User: The target is a rhodanese domain-containing protein from Dinophyceae.

Target sequence: MEVVSLPVSEPSVIKGLREPLVIDARDPNEVEGCKGGAALLSSINVPFNVDGQSQSERPTLAADFQAKLEAAGILPEDKSAAIVTHCGSGGRGGKAAQVLRGLGYANAHNGGSADKIRAAQG

Starting binder: MEKFRRNFLKKLIQSGKDFKKDMEDFLDEEMKKGGPSKKFLKEFKKEVKKAKSKYAMYLAFLRMLKKHA

The two are predicted to dock like this:
């Protein structure tokens, strides 16, 4: 089943989050290439795509992403904790946020890109 | 410091059930290499020992970054 991307949150919403867990959903080469901006100091790269494959090429991406998050073991025990996801332009970031909301993290937000989050926080 | 931050978070994600030992060992190796200041690493190791989850360790890391910004 295809996961629908959440819209990019307003900058004021992102700015108001306290100690958000920042998840960078870009492919590793996009992180190195700074697509959408250089990685935030706090970001953890958990790619949404597998081997660069999109959701149309690999229909299991949402389930794969959930499995990556569970294997990483970094998710808050408190489901009200703030989480911000992003990618290069916001599409995969919004899908990542939607997966997190499906896991019960109601305070998960699409930050769009690294540059947009940096701008909102500063 | 940039390389330390990237390597620390990468190691944290890759660690398994023994993540506390793995991260303490990582910090011990960084102290030997003379990466970030020994004061920073010594203080951070105390916080790493207290953390009961990877998320708690991530939060400790954020707070250390803010304190030593």

Model: All structures and binding changes here are computed predictions, not experimental observations.

User: What happens on mutating the binder's tyrosine 55 to arginine?

Model: Predicted binding is much weaker. Tyr55, in helix 4, rests against target Pro76, whereas the arginine candidate cannot be placed reliably. A flat ring probably suits proline better than a flexible, charged chain does.

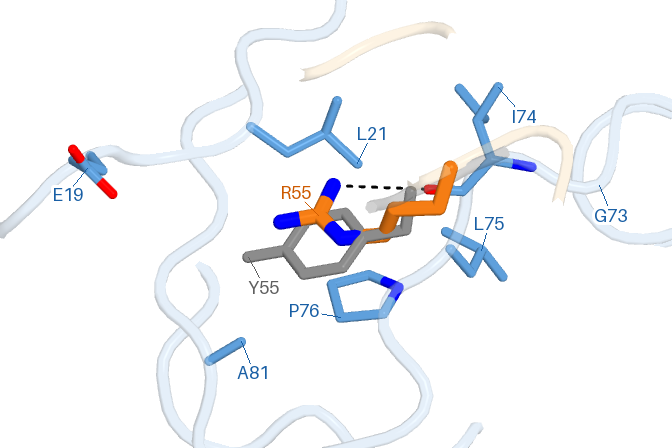
Tyrosine 55 to arginine near target Pro76, with the old side chain gray, the new one orange and target residues blue. Throughout, dashed lines are the polar contacts of just the one model drawn; the text follows the consensus of the predictions, so the two can differ.

User: How about leucine 9 to glutamate, isoleucine 13 to phenylalanine, leucine 62 to valine and arginine 63 to methionine?

Model: Predicted binding weakens sharply, and no dependable pose emerges. In the starting design, Leu9 and Ile13 of helix 1 cover target Ile44, while Leu62 and Arg63 of helix 4 meet target Glu19. Placing charge beside Ile44 or losing Arg63's salt bridge could each be costly.

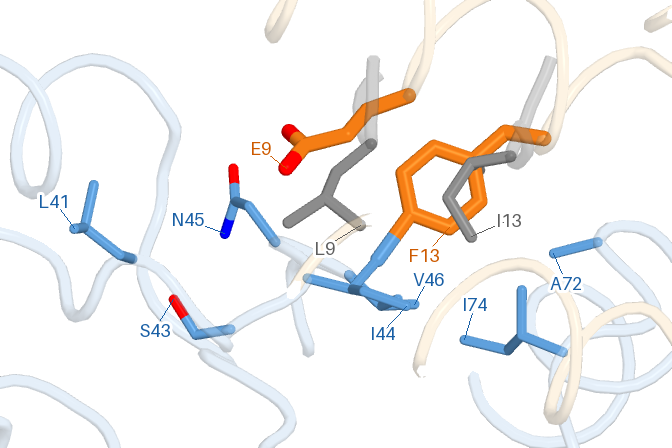
Isoleucine 13 to phenylalanine and leucine 9 to glutamate, near target Ile44, Ala72 and Ile74.

User: And lysine 54 to tyrosine?

Model: Predicted binding is far weaker. Lys54, in helix 4, hydrogen-bonds to the backbone of target Ala72 and lies along Gly73 and Ile74. With tyrosine the placement is uncertain, perhaps because a rigid ring cannot reproduce that arrangement.

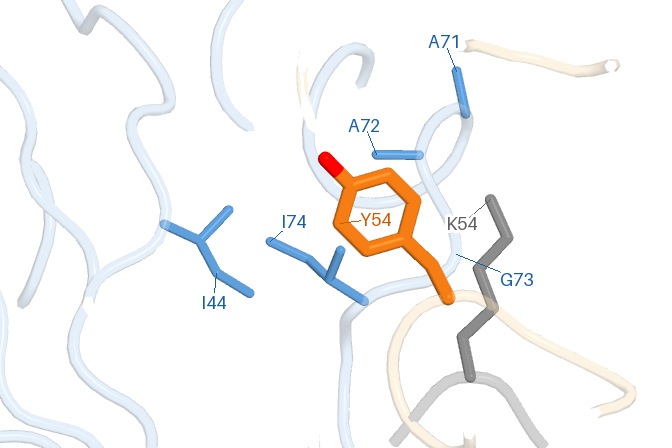
Lysine 54 to tyrosine beside target Ala72, Gly73 and Ile74.

User: What about leucine 9 to glutamine, isoleucine 13 to arginine, leucine 62 to glutamate and arginine 63 to glutamine?

Model: This candidate has much weaker predicted binding and sits differently. Gln9 and Arg13 bond to the target backbone at Gly73 and Glu19, Glu62 moves to target Ala72 and Gly73, and Gln63 finds no lasting partner. The new bonds apparently cannot replace the hydrophobic cover on Ile44 and the salt bridge.

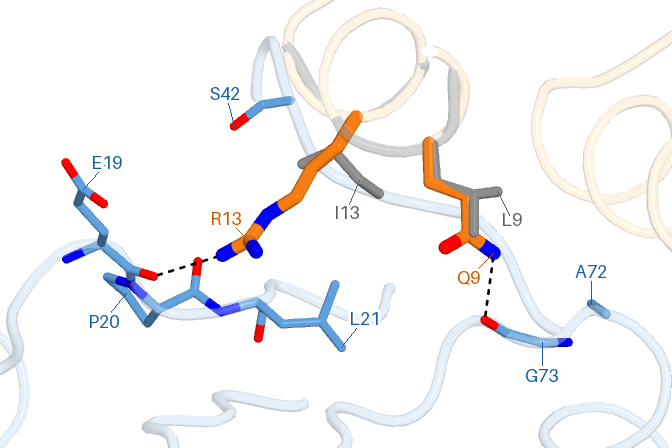
Isoleucine 13 to arginine and leucine 9 to glutamine near target Glu19 and Gly73, with the old binder overlaid on the new pose.

User: Glutamate 2 to leucine, with serine 53 to threonine?

Model: Predicted binding is stronger, making this the current lead. Neither original residue holds a contact. Now Leu2, in helix 1, meets target Leu41, loop residue Thr53 grazes target Glu77, and Tyr58 gains a bond to target Pro20's backbone. The leucine pairing is a plausible cause, though neither mutation is tested alone.

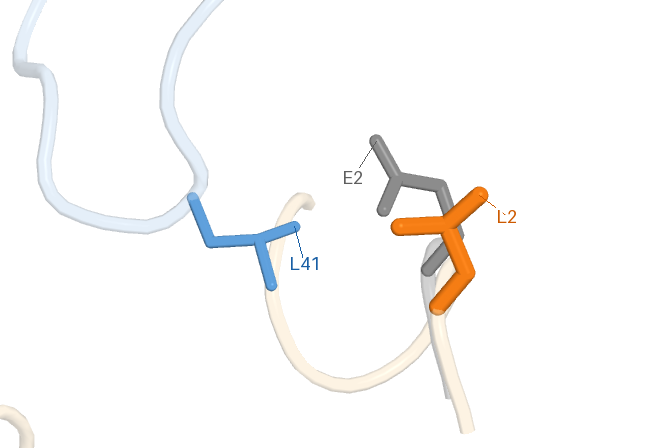
Glutamate 2 to leucine beside target Leu41.

User: What do leucine 9 to phenylalanine and tyrosine 58 to phenylalanine do?

Model: They leave predicted binding far weaker, with no trustworthy pose. In the current lead, Leu9 touches target Ser42, and Tyr58 of helix 4 bonds to the target backbone at Pro20, Val22 and Ser42. Phenylalanine lacks tyrosine's hydroxyl, and added bulk at position 9 may also matter.

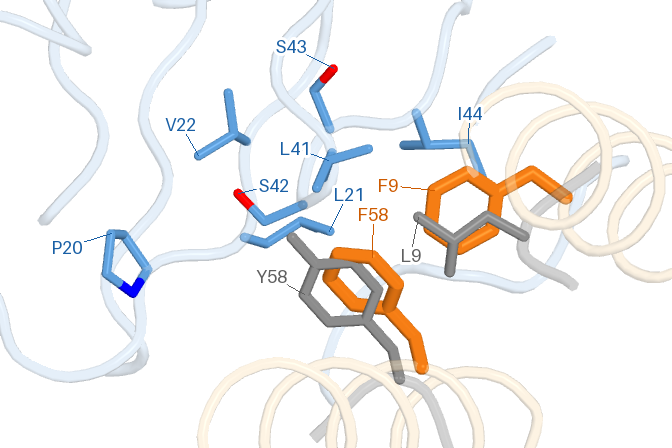
Tyrosine 58 and leucine 9, each to phenylalanine, near target Val22, Ser42 and Ile44.

User: And tyrosine 58 to lysine alone?

Model: Predicted binding is much weaker, and the binder's position becomes unclear. Besides its backbone bonds, Tyr58 nestles against target Leu21, Ile44 and Ile74. Lysine can donate hydrogen bonds, but probably fills this hydrophobic site poorly.

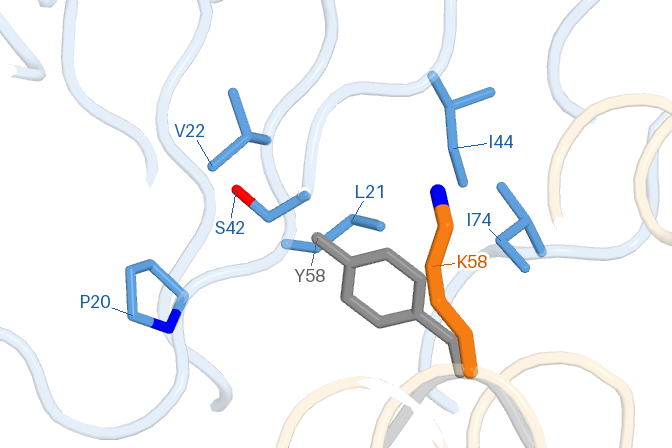
Tyrosine 58 to lysine near target Leu21 and Ile44, with the variant overlaid on the earlier pose.

User: What about arginine 5 to serine?

Model: Predicted binding strengthens, and this becomes the current lead. Arg5, in helix 1, only leans on target Leu41, while serine also bonds to its backbone. Binder Met1 joins that contact, although Ile13 loses target Ile74. A small side chain may let the helix settle closer.

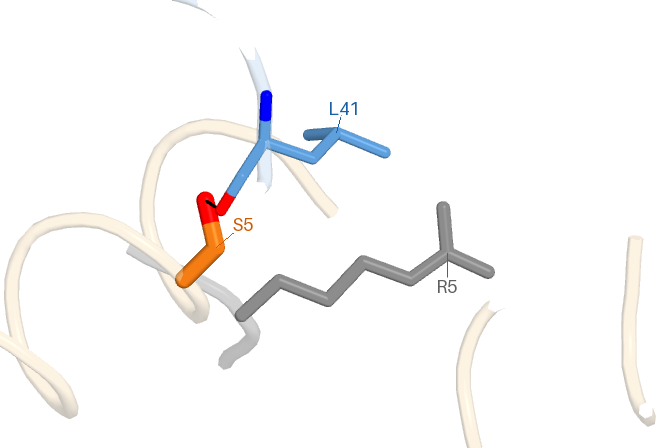
Arginine 5 to serine beside target Leu41.

User: Arginine 6 to phenylalanine, tyrosine 58 to leucine, leucine 59 to serine and arginine 63 to lysine?

Model: The result is far weaker predicted binding, without a reliable pose. Arg6 and Leu59 only brush the target in the current lead, and lysine keeps Arg63's charge. Losing Tyr58's ring and hydroxyl is therefore the likeliest cause, though not isolated here.

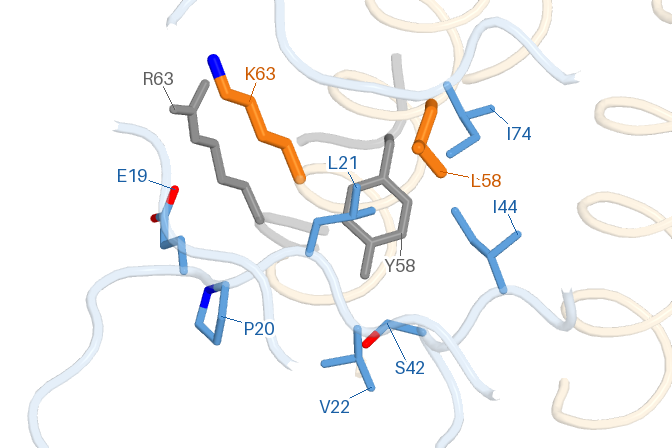
Tyrosine 58 to leucine and arginine 63 to lysine, near target Glu19, Leu21 and Ser42.

User: How do leucine 9 to histidine and isoleucine 13 to valine fare?

Model: Predicted binding is about the same, so the current lead stays. His9 keeps target Ile44 and adds backbone bonds to Leu41 and Ser43. The shorter Val13 keeps target Ala72 but not Ile44, while Ser5 loses its bond and Leu12 its contact with target Ile74. Gains and losses seem to cancel.

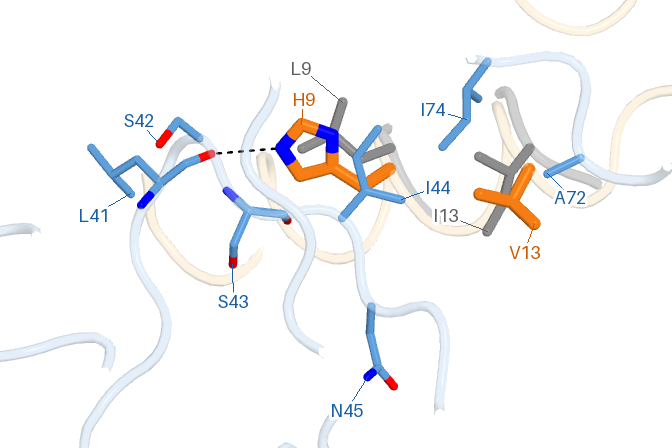
Leucine 9 to histidine and isoleucine 13 to valine, near target Ser43, Ile44 and Ala72.

User: And leucine 9 to histidine by itself?

Model: Predicted binding is essentially unchanged, and the mutation is not kept. His9 touches target Ser43 and Ile44 and bonds to the Leu41 backbone, but Ser5 gives up its bond there, suggesting an even trade.

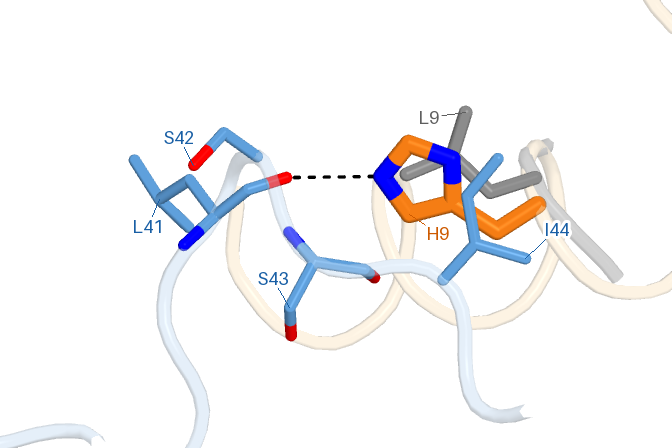
Leucine 9 to histidine beside target Leu41, Ser43 and Ile44.

User: What about leucine 9 to asparagine, leucine 12 to alanine, tyrosine 55 to arginine and tyrosine 58 to isoleucine?

Model: Predicted binding is much weaker, with the pose unresolved. The original residues cover target Ile44, Ile74, Pro76 and Leu21, so considerable hydrophobic contact is at stake. Arg55 alone is already damaging in the starting design.

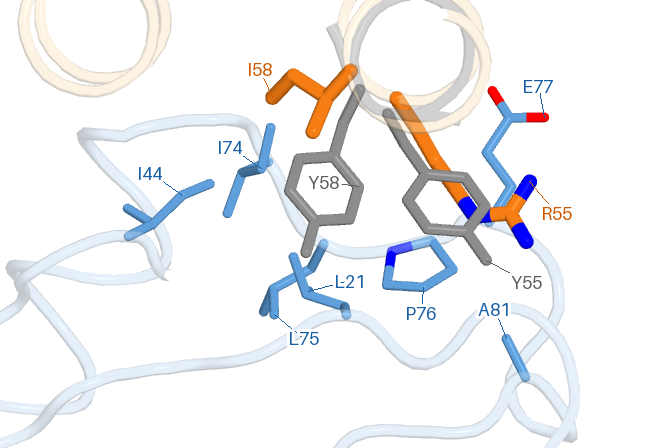
Tyrosine 55 to arginine and tyrosine 58 to isoleucine near target Pro76 and Leu21, with the variant overlaid on the earlier pose.

User: Leucine 9 to histidine, isoleucine 13 to valine, phenylalanine 19 to alanine and proline 36 to valine?

Model: Predicted binding is stronger, and all four carry into the current lead. His9 again takes over Ser5's bond to target Leu41, Val13 touches target Ala72, and Tyr55 gains target Leu75. Since the first two mutations are neutral as a pair, the difference appears to involve Ala19 in helix 2, Val36 in a loop, or both. Neither position contacts the target before or after, so any effect is presumably indirect.

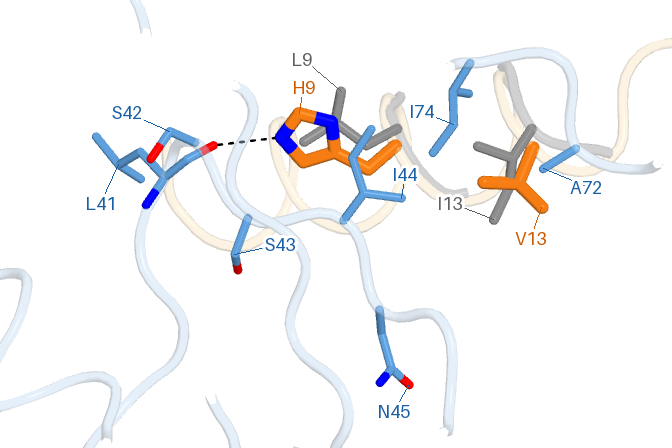
Leucine 9 to histidine and isoleucine 13 to valine, near target Leu41, Ile44 and Ala72.

User: What follows from lysine 54 to alanine and leucine 65 to tyrosine?

Model: Much weaker predicted binding. Ala54 keeps target Ile74 but loses Gly73 and the Ala72 bond, and His9's bond also disappears. Tyr65, in helix 4, touches target Leu41 as leucine does. Together with the Tyr54 result, this suggests that lysine's reach and amine matter.

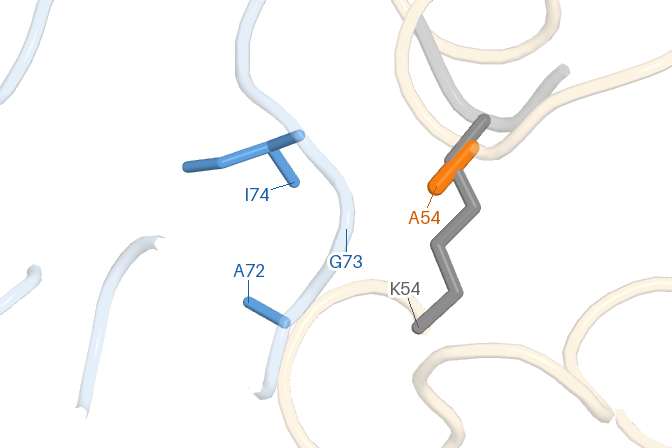
Lysine 54 to alanine beside target Ala72, Gly73 and Ile74.

User: And serine 5 to tyrosine, with the binder's own leucine 41 to isoleucine?

Model: Predicted binding is far weaker. Binder position 41, in helix 3, stays off the interface. Tyr5 still touches target Leu41, but Met1 loses that contact and Leu2 loses target Ala39. The large ring may push the start of the helix away.

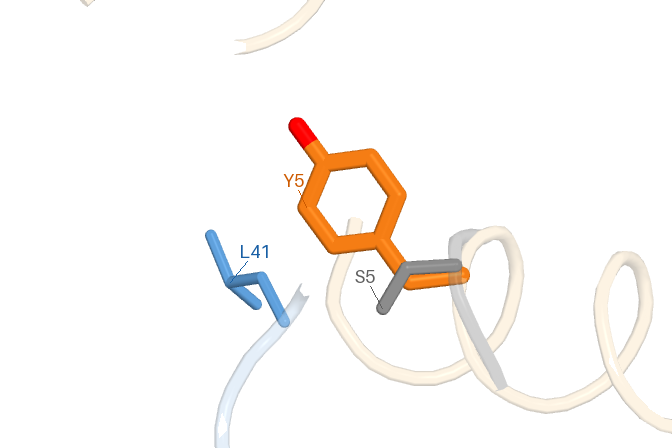
Serine 5 to tyrosine beside target Leu41.

User: Serine 5 to glutamate and tyrosine 58 to arginine?

Model: These make predicted binding much weaker. Arg58 preserves backbone bonds to target Pro20 and Ser42, but loses the Val22 bond and the Ile44 contact, so hydrogen bonding alone seems insufficient. Glu5 stays against target Leu41, while Met1 and Leu2 lose the same contacts as with Tyr5.

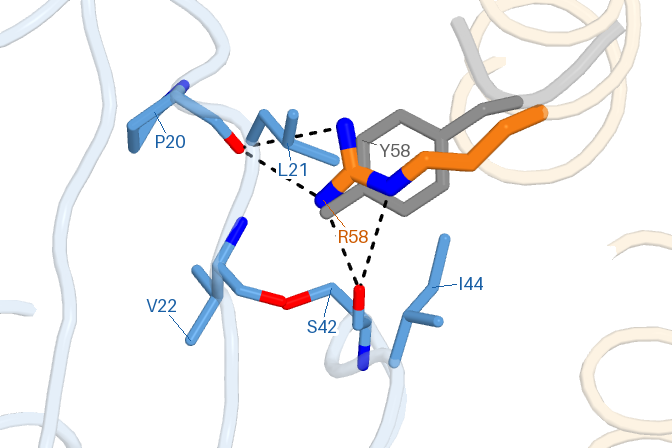
Tyrosine 58 to arginine near target Pro20, Val22, Ser42 and Ile44.

User: What about leucine 2 to glutamate, serine 5 to threonine, histidine 9 to leucine and threonine 53 to serine?

Model: Predicted binding is weaker. Glu2 loses target Ala39, Thr5 only skims target Leu41, Leu9 cannot make histidine's backbone bond, and Ser53 leaves target Glu77. Met1 and Leu65 also release target Leu41, suggesting a looser grip around it.

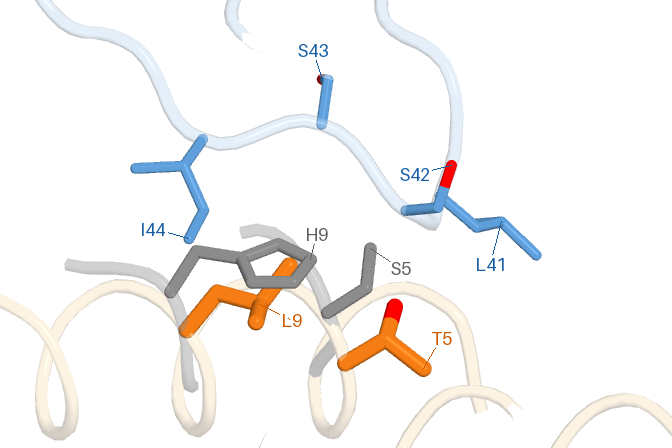
Histidine 9 to leucine and serine 5 to threonine, near target Leu41 and Ile44.

User: And arginine 6 to tyrosine, valine 13 to isoleucine, tyrosine 58 to phenylalanine and leucine 65 to isoleucine?

Model: This candidate shows weaker predicted binding. Tyr6, in helix 1, keeps target Val31 and adds a bond to Glu32, Ile13 regains target Ile44, and Ile65 stays on target Leu41. Phe58 retains the ring's contacts but none of the backbone bonds, which may outweigh those gains.

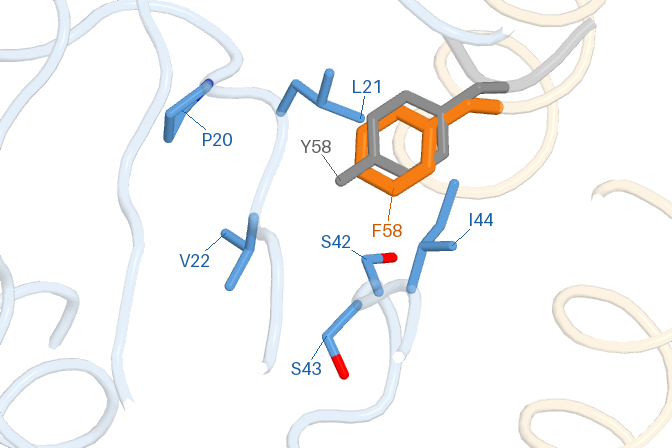
Tyrosine 58 to phenylalanine near target Pro20, Val22 and Ser42.

User: Which design comes out best?

Model: The current lead, carrying Leu2, Ser5, His9, Val13, Ala19, Val36 and Thr53. Its predicted binding is far stronger than the starting design's, and its interface is modelled with confidence.

Final binder: MLKFSRNFHKKLVQSGKDAKKDMEDFLDEEMKKGGVSKKFLKEFKKEVKKAKTKYAMYLAFLRMLKKHA

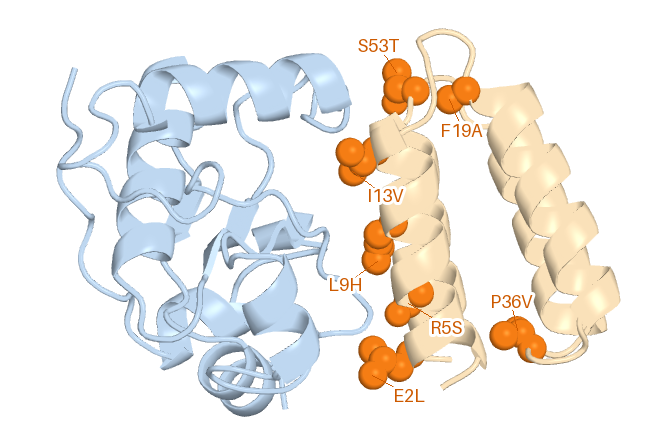
The final complex, with the target pale blue, the binder pale orange and side chains that differ from the start as orange spheres.

User: What does this target want from a binder?

Model: On binder helix 4, the predictions favor Tyr58, with its ring against target Leu21 and Ile44 and its hydroxyl available to the backbone. They also favor Lys54 reaching target Ala72 and Tyr55 against target Pro76. Leu62 and the Arg63 salt bridge at target Glu19 are retained, though never tested alone.

On helix 1, they favor a small serine at position 5 and probably a hydrophobic residue at 2, both by target Leu41. Leucine or histidine suits position 9, and isoleucine or valine suits 13, near target Ile44 and Ala72.

The predictions argue against replacing Lys54, Tyr55 or Tyr58 and, less firmly because the mutations come in groups, against bulk at position 5 or charge at 9 and 13.